Scientist: A tyrosine on a loop marks one end of this mostly helical, greasy site. The target is a GST N-terminal domain-containing protein from Trichosporonaceae: MPHIVLHHLNQSRSERIFWLLEELNLPYEVKVHFRTPEGRGPPSLKDVSPVGKAPAVTVDGRVLTESGFIAHYLLAHLSQQSGNADLESPASDDSIFWSHFAEGSLMLNLQAAVTAMRVQQGFAAYRSLYLLLFFQRGASALSDFLQKIAQNNVRPMLGEAEAFLEKHRNFSGSDKIGEGDFLMFYPLHSIAKGARKGQYEVGDATKRWIDSVLARPAYQRAVARMEEEEKAQRAKL

The starting design is a 68-residue minibinder: GLKEMVESLISVAEIFADDPNQPEASEIAEILEKVLPAIDKGVDEEKLEEIVPNAFEQIIEIIERYNQ

Predicted structure:
């Protein structure tokens, strides 16, 4: 029986790892790392790995980082122990593609716009009113520009995902759930129902796929488990 | 701070700088990169009041062309 610990940062992409672990249906521990009042990741994440970023998972003491690799490793090494016939192993080429697409294309563009907006919000510290006016004006224009570029990139990416799901049940290219599904869910859910709702059109095949994940008992357990662990561990602070 | 904010803008613009369909991103990154050394060296406020507004006027002109 593997000893699995999820190092979860609240309000982060590590939320997706709960779904994968519930689909594996193996025992796991959760250590919640709470954001500082400034919204940053806490120093305790550096105790897990030198980069100090979430998600991080340990399996029998081995530290796994990078969401795509975490998903790949857990599916490749632990899915047969799960008894879940829905899980893909070994990874298909389609799953590998969509796992990389999710992080290196889709999330990259979605996060670029957020970063630009946060810089715009941070201009209050300047000493000269003249410089402040130019930075506020320029940062607003630059933020709008970078958001427009990101949106123009995201729209055809959503089209590619839609076209693929019109032909396939899942991002694995089959009826199984693979690493491409675990990685694509977070950005697509954020666009359809979450923080990015209303910013992009979402096609019918993508909506059907999102709804199929939301309906999974393992996903529902994942949401409940995350909320329970955050509440319980915050109470101990 | 101002340095970290400019560095963040450069980093975001550089995400798009290699896209031949987005030449404006490369132009903007280059302009911001010219501002960063003046900020980093701690040049006086009078010099910054010359350099920074000029850089952002150029950036706004580039963005306005893109929005055509």
């Amino acid at each position: 029986m593997p000893h699995i610990v999820l190092h979860h940062l609240n309000q982060s992409r590590s939320e997706r790892i709960f779904w994968l672990l519930e689909e594996l249906n193996l025992p796991y521990e959760v250590k919640v790392h709470f954001r500082t009042p400034e919204g940053r990741g806490p120093p305790s994440l550096k105790d897990v790995s030198p980069v100090g970023k979430a998600p991080a998972v340990t399996v029998d003491g081995r530290v796994l980082t990078e969401s795509g690799f975490i998903a790949h490793y857990l599916l490749a090494h632990l899915s047969q122990q799960s008894g879940n016939a829905d899980l893909e192993s070994p990874a298909s080429d389609d799953s590998i593609f969509w796992s990389h697409f999710a992080e290196g294309s889709l999330m990259l563009n979605l996060q670029a716009a957020v970063t630009a907006m946060r810089v715009q919000q941070g201009f209050a510290a300047y000493r000269s009113l003249y410089l402040l006016l130019f930075f506020q004006r320029g940062a607003s224009a630059l933020s709008d520009f970078l958001q427009k570029i990101a949106q123009n990139n995201v729209r055809p990416m959503l089209g590619e995902a839609e076209a693929f799901l019109e032909k396939h049940r899942n991002f694995s290219g089959s009826d199984k759930i693979g690493e491409g599904d675990f990685l694509m869910f977070y950005p697509l859910h954020s666009i359809a129902k979450g923080a990015r709702k209303g910013q992009y059109e979402v096609g019918d095949a993508t909506k059907r796929w999102i709804d199929s994940v939301l309906a999974r008992p393992a996903y529902q357990r994942a949401v409940a488990r995350m909320e329970e662990e955050e509440k319980a561990q915050r109470a101990k602070l | 701070g101002l340095k970290e904010m400019v560095e963040s803008l450069i980093s975001v613009a550089e995400i798009f700088a290699d896209d031949p369909n987005q030449p404006e991103a490369s132009e903007i990154a280059e302009i911001l990169e010219k501002v960063l050394p003046a900020i980093d060296k701690g040049v006086d406020e009078e010099k910054l009041e010359e350099i920074v507004p000029n850089a952002f006027e150029q950036i706004i002109e580039i963005i306005e062309r893109y929005n055509q």

Colleague: The structures are computed, as is every verdict on whether binding rises, falls or holds. Each round mutates the baseline, the best design so far. Mutated residues are the binder's, and the partners they touch are the target's.

Scientist: Could A13W with E49D boost binding?

Colleague: No, predicted binding falls. In helix 1, A13 only grazes L146, and tryptophan may not fit. In helix 3, shortening E49 could cost its hydrogen bond to S128. Without a reliable pose, both are guesses.

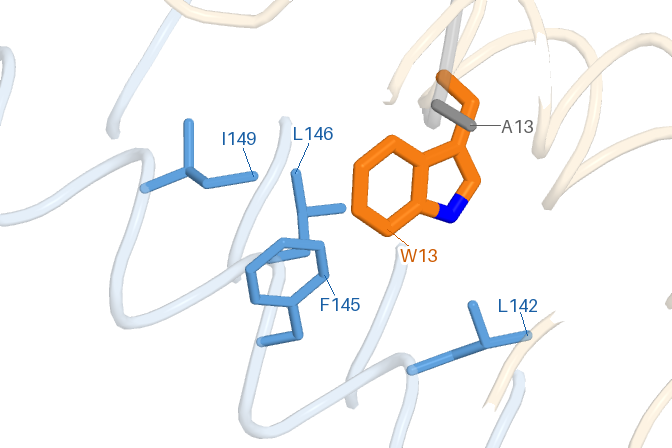
A13W near target L146, with the old side chain gray, the new one orange and target residues blue. These views use one predicted model apiece and draw its polar contacts as dashes; the text counts only contacts that most of the models share.

Scientist: Would V12A with V52S help or hurt?

Colleague: Hurt, the prediction says. V12 rests against A112, T115 and L146, and V52 against L131 and F135. Smaller side chains probably weaken this hydrophobic packing, though the variant's placement is uncertain.

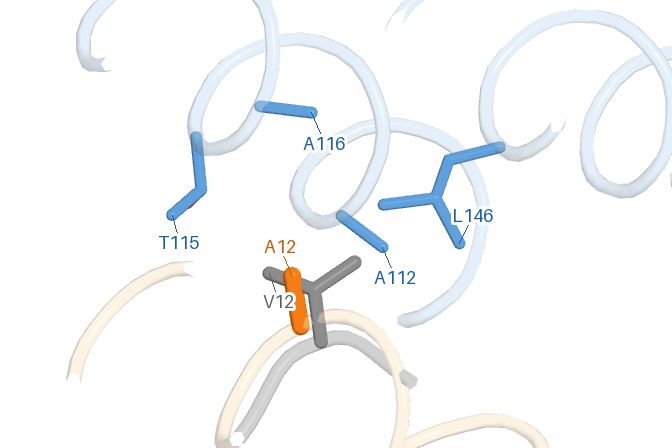
V12A beside target A112, T115 and L146.

Scientist: After L2F, F16W and V52I, does binding go down?

Colleague: No, it is predicted to stay level. F2 keeps Y126 and F135, W16 adds a hydrogen bond to N109, and I52 keeps L131 but loses F135. Gains and losses may cancel.

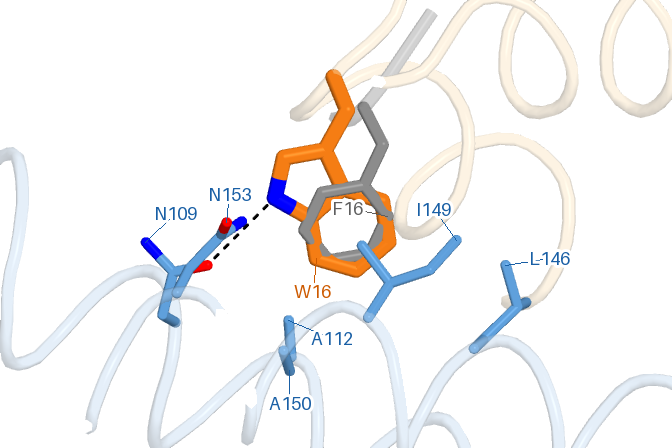
F16W near target N109, L146 and I149.

Scientist: Imagine the baseline with E57Y and I60Y. How would its affinity compare?

Colleague: Predicted affinity is comparable. E57 hardly reaches F134, and Y57 finds no lasting partner. Y60 trades packing on R137 and G138 for A141 and a hydrogen bond to R137's backbone, apparently an even exchange.

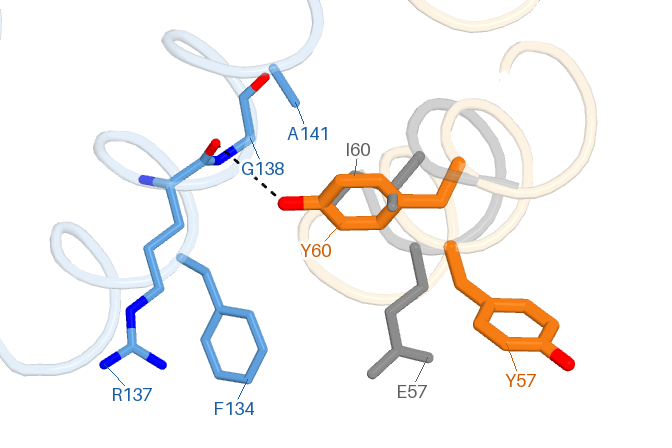
I60Y and E57Y near target F134, R137 and A141.

Scientist: Rank F56M with I60L against the baseline.

Colleague: They look equivalent in the prediction. M56 keeps G138 but loses F135, and L60 loosens on R137 and G138. Both remain hydrophobic, which may suffice. The starting design stays the baseline.

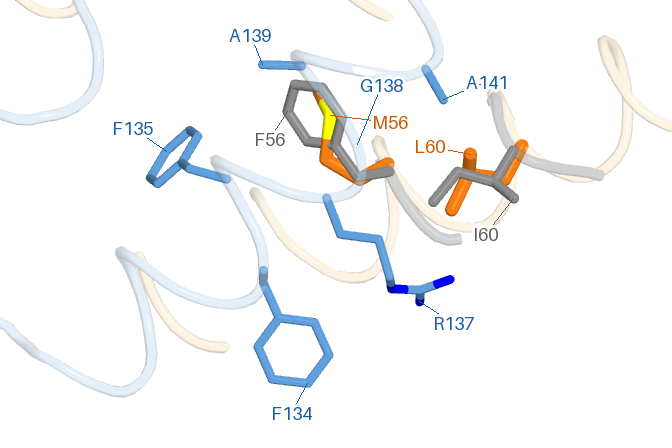
F56M and I60L near target F135, R137 and G138.

Scientist: Do E49Q and P53A damage the interface?

Colleague: No, predicted binding improves, and both are carried forward. Q49 loses the S128 hydrogen bond but keeps Y130 and L131, while A53 gives up proline's contacts with Y130 and F134. Alanine suits a helix better and may let helix 3 settle, as binder F56 now reaches A139 and I59 reaches L142.

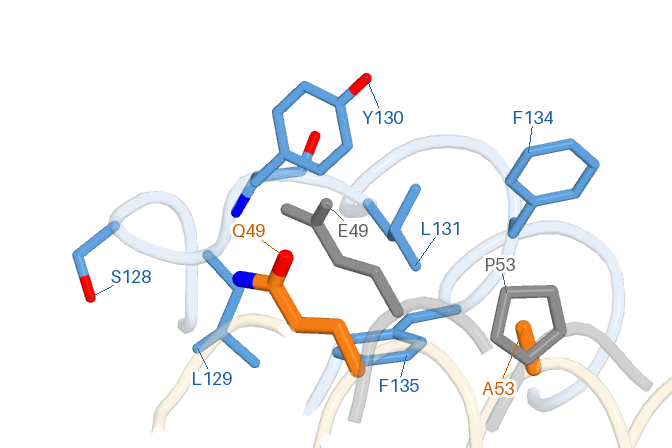
E49Q and P53A near target S128, Y130 and F134.

Scientist: Could L9I, F56Y and E64L strengthen binding?

Colleague: No, predicted binding drops sharply, with no dependable pose. L9 lay against V119, F123 and L142, and F56 against F135, G138 and A139, while E64 had no regular partner. Isoleucine's branching or tyrosine's hydroxyl may fit these hydrophobic spots poorly.

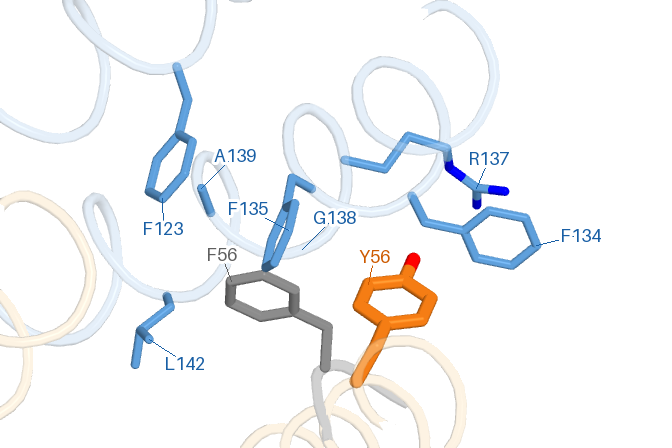
F56Y beside target F135, G138 and A139.

Scientist: Do I15V, E50I and F56N help or hurt?

Colleague: They hurt predicted binding. V15 keeps L108 and adds A112, while position 50 loses only a faint touch on L131. N56 hydrogen-bonds to F134's backbone but leaves F135 and A139, so the lost hydrophobic cover is the likeliest cause.

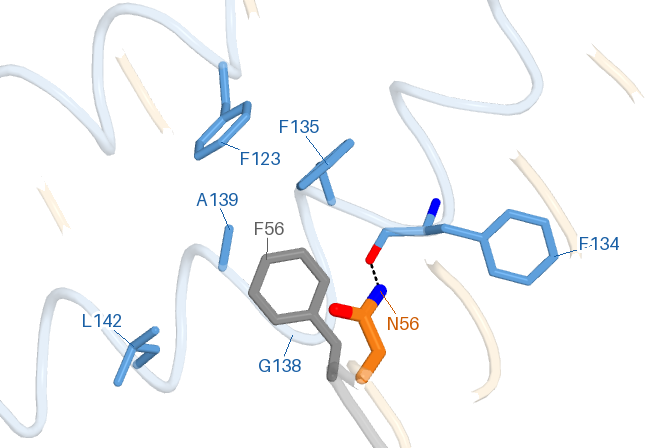
F56N near target F134, F135 and G138.

Scientist: With F16Y, I60L and Y66R, does binding fall?

Colleague: No, predicted binding rises greatly, making this the baseline. Y16 keeps I149 and A150, leaves L146 and hydrogen-bonds to N109. L60 still meets R137 and G138, R66 still meets F145, and binder E45 gains a hydrogen bond to S128. Tyrosine plausibly suits a greasy patch with a polar edge, but W16 reached N109 earlier without a net gain, so credit is uncertain.

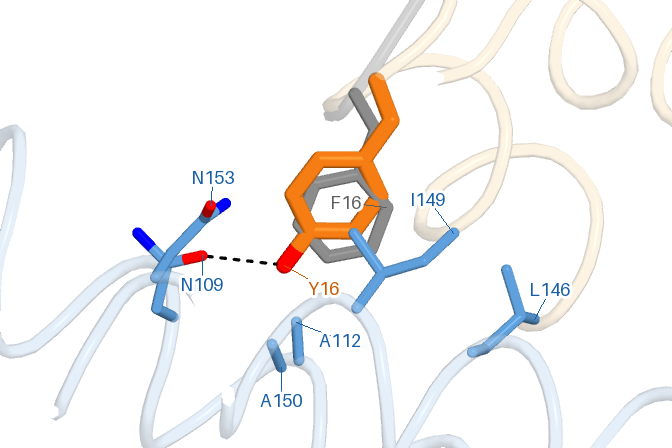
F16Y near target N109, I149 and A150.

Scientist: Picture adding L2F, S8K and Q22Y. How does affinity compare?

Colleague: Predicted affinity is higher, and all three join the baseline. F2 retains F123 and Y126 and adds L129 and F135. K8 lies along T115 and V119, which serine scarcely reached. In the loop, Y22 keeps I149, adds F145 and hydrogen-bonds to N152. The wider coverage probably helps, though L2F also appeared in a level round.

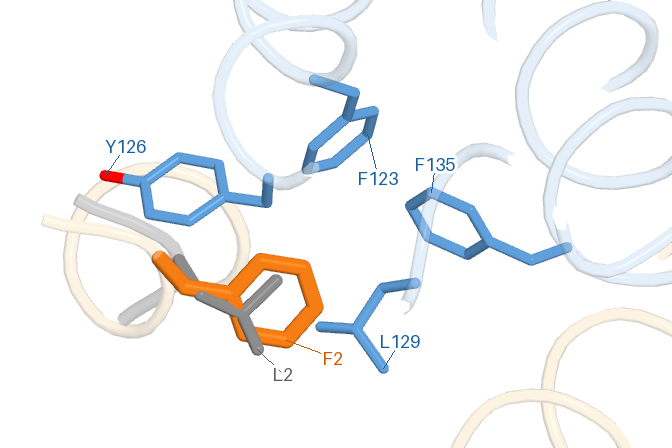
L2F among target F123, Y126, L129 and F135.

Scientist: Which binds more strongly, the baseline or a variant with Y16F, Y22H and R66H?

Colleague: The baseline, by a wide predicted margin. F16 regains L146 but cannot hydrogen-bond to N109. H22 keeps only I149, losing F145 and N152, while H66 stays on F145. Losing both polar links may be the cost.

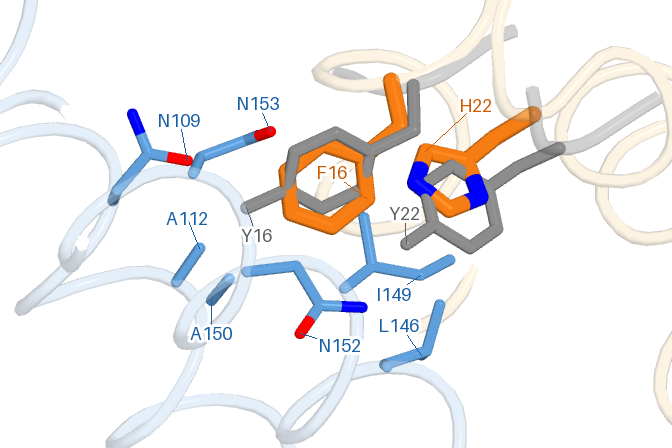
Y16F and Y22H near target N109, I149 and N152.

Scientist: Do I59D and L60D harm the interface?

Colleague: Yes, predicted binding suffers badly, and no credible pose emerges. I59 touched L142, and L60 lay against R137. Burying charge beside a leucine is probably costly, even with an arginine nearby.

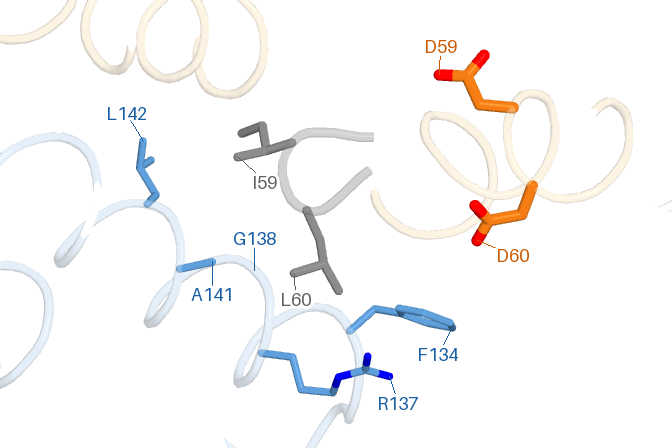
L60D and I59D overlaid on the earlier pose, near target R137 and L142.

Scientist: Could M5V, Y16Q and Q49F improve binding?

Colleague: No, predicted binding is far weaker and the pose unresolved. M5 spanned V119, G122, F123 and Y126, possibly too much for valine. Q16 lacks the ring that covered I149 and A150, and F49 adds bulk where glutamine met L129 and L132. Any could be responsible.

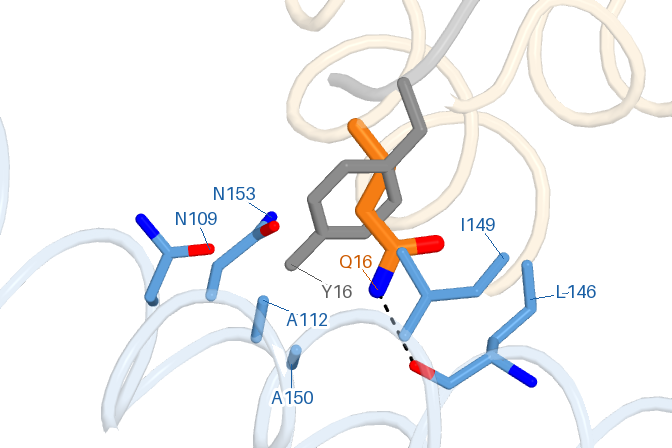
Y16Q near target N109, I149 and A150.

Scientist: Would M5L, Y22S and Q49M help or hurt?

Colleague: Neither, by prediction, so the baseline stands. L5 keeps methionine's partners, and M49 trades L132 for Y126. S22 loses F145 and N152, suggesting Y22 is dispensable here, perhaps because binder A25 now reaches F145.

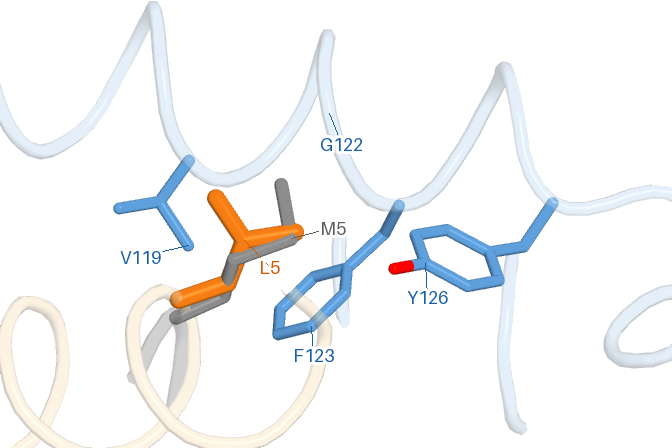
M5L against target V119, G122, F123 and Y126.

Scientist: Does binding drop after Y16W and E64D?

Colleague: No, predicted binding holds. W16 preserves the N109 hydrogen bond and adds A112 and L146, while the shorter D64 loses glutamate's salt bridge to R137. Either the bridge matters little or the extra packing offsets it.

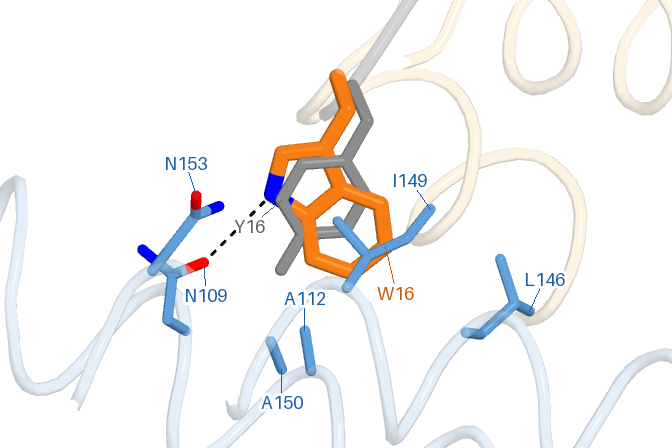
Y16W near target N109, A112 and L146.

Scientist: Suppose the baseline carries F2M, L9M and Y22K. What happens to affinity?

Colleague: Predicted affinity is much lower. M2 loses L129 and the backbone hydrogen bond to Y126. M9 shifts from F123 toward L142 and L146, and K22 keeps only I149. Since serine was tolerated at 22, disturbed helix 1 packing seems likelier, though lysine's charge could contribute.

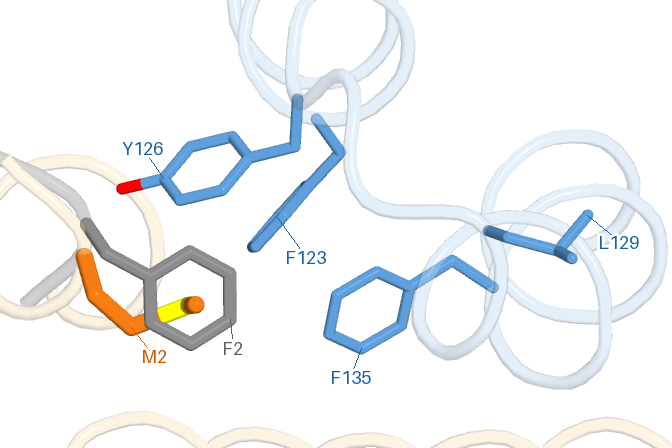
F2M among target F123, Y126, L129 and F135.

Scientist: How do P37S, E45P and V52A rank against the baseline?

Colleague: About equal in predicted binding. Position 37, in helix 2, has no lasting target contact either way. P45 loses the S128 hydrogen bond, and A52 leaves L129 and merely brushes F135. The contacts don't explain why this costs so little.

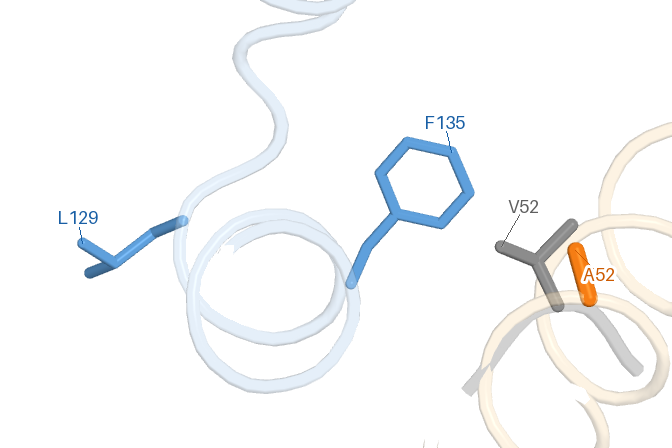
V52A near target L129 and F135.

Scientist: Which design comes out best?

Colleague: The round ten baseline, carrying L2F, S8K, F16Y, Q22Y, E49Q, P53A, I60L and Y66R. It is predicted to bind far better than the start, with a confidently modelled interface: GFKEMVEKLISVAEIYADDPNYPEASEIAEILEKVLPAIDKGVDEEKLQEIVANAFEQILEIIERRNQ

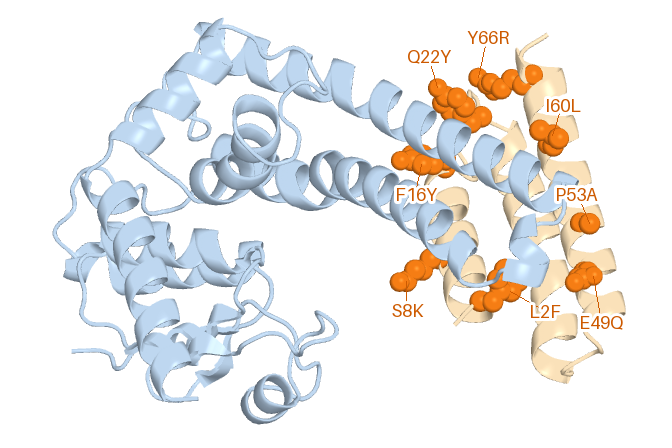
The final complex, target pale blue and binder pale orange, with side chains changed from the start as orange spheres.

Scientist: So what does this target want from a binder?

Colleague: The predictions favor broad hydrophobic coverage, though grouped mutations leave individual credit uncertain. In helix 1, that means phenylalanine at 2 by target Y126, methionine or leucine at 5, leucine at 9 and valine at 12. Position 16 favors tyrosine or tryptophan, covering target I149 and hydrogen-bonding to N109. In helix 3, binder positions 56, 59, 60 and 63 favor hydrophobic side chains along the target's stretch from F135 to F145, with Q49 and A53 favored as a pair. Binder positions 22, 45 and 64 can give up their polar links in some combinations. The predictions warn against paired aspartates at 59 and 60, and more tentatively against polar groups at 56, great bulk at 13, and shrinking or reshaping the side chains at 9 and 12.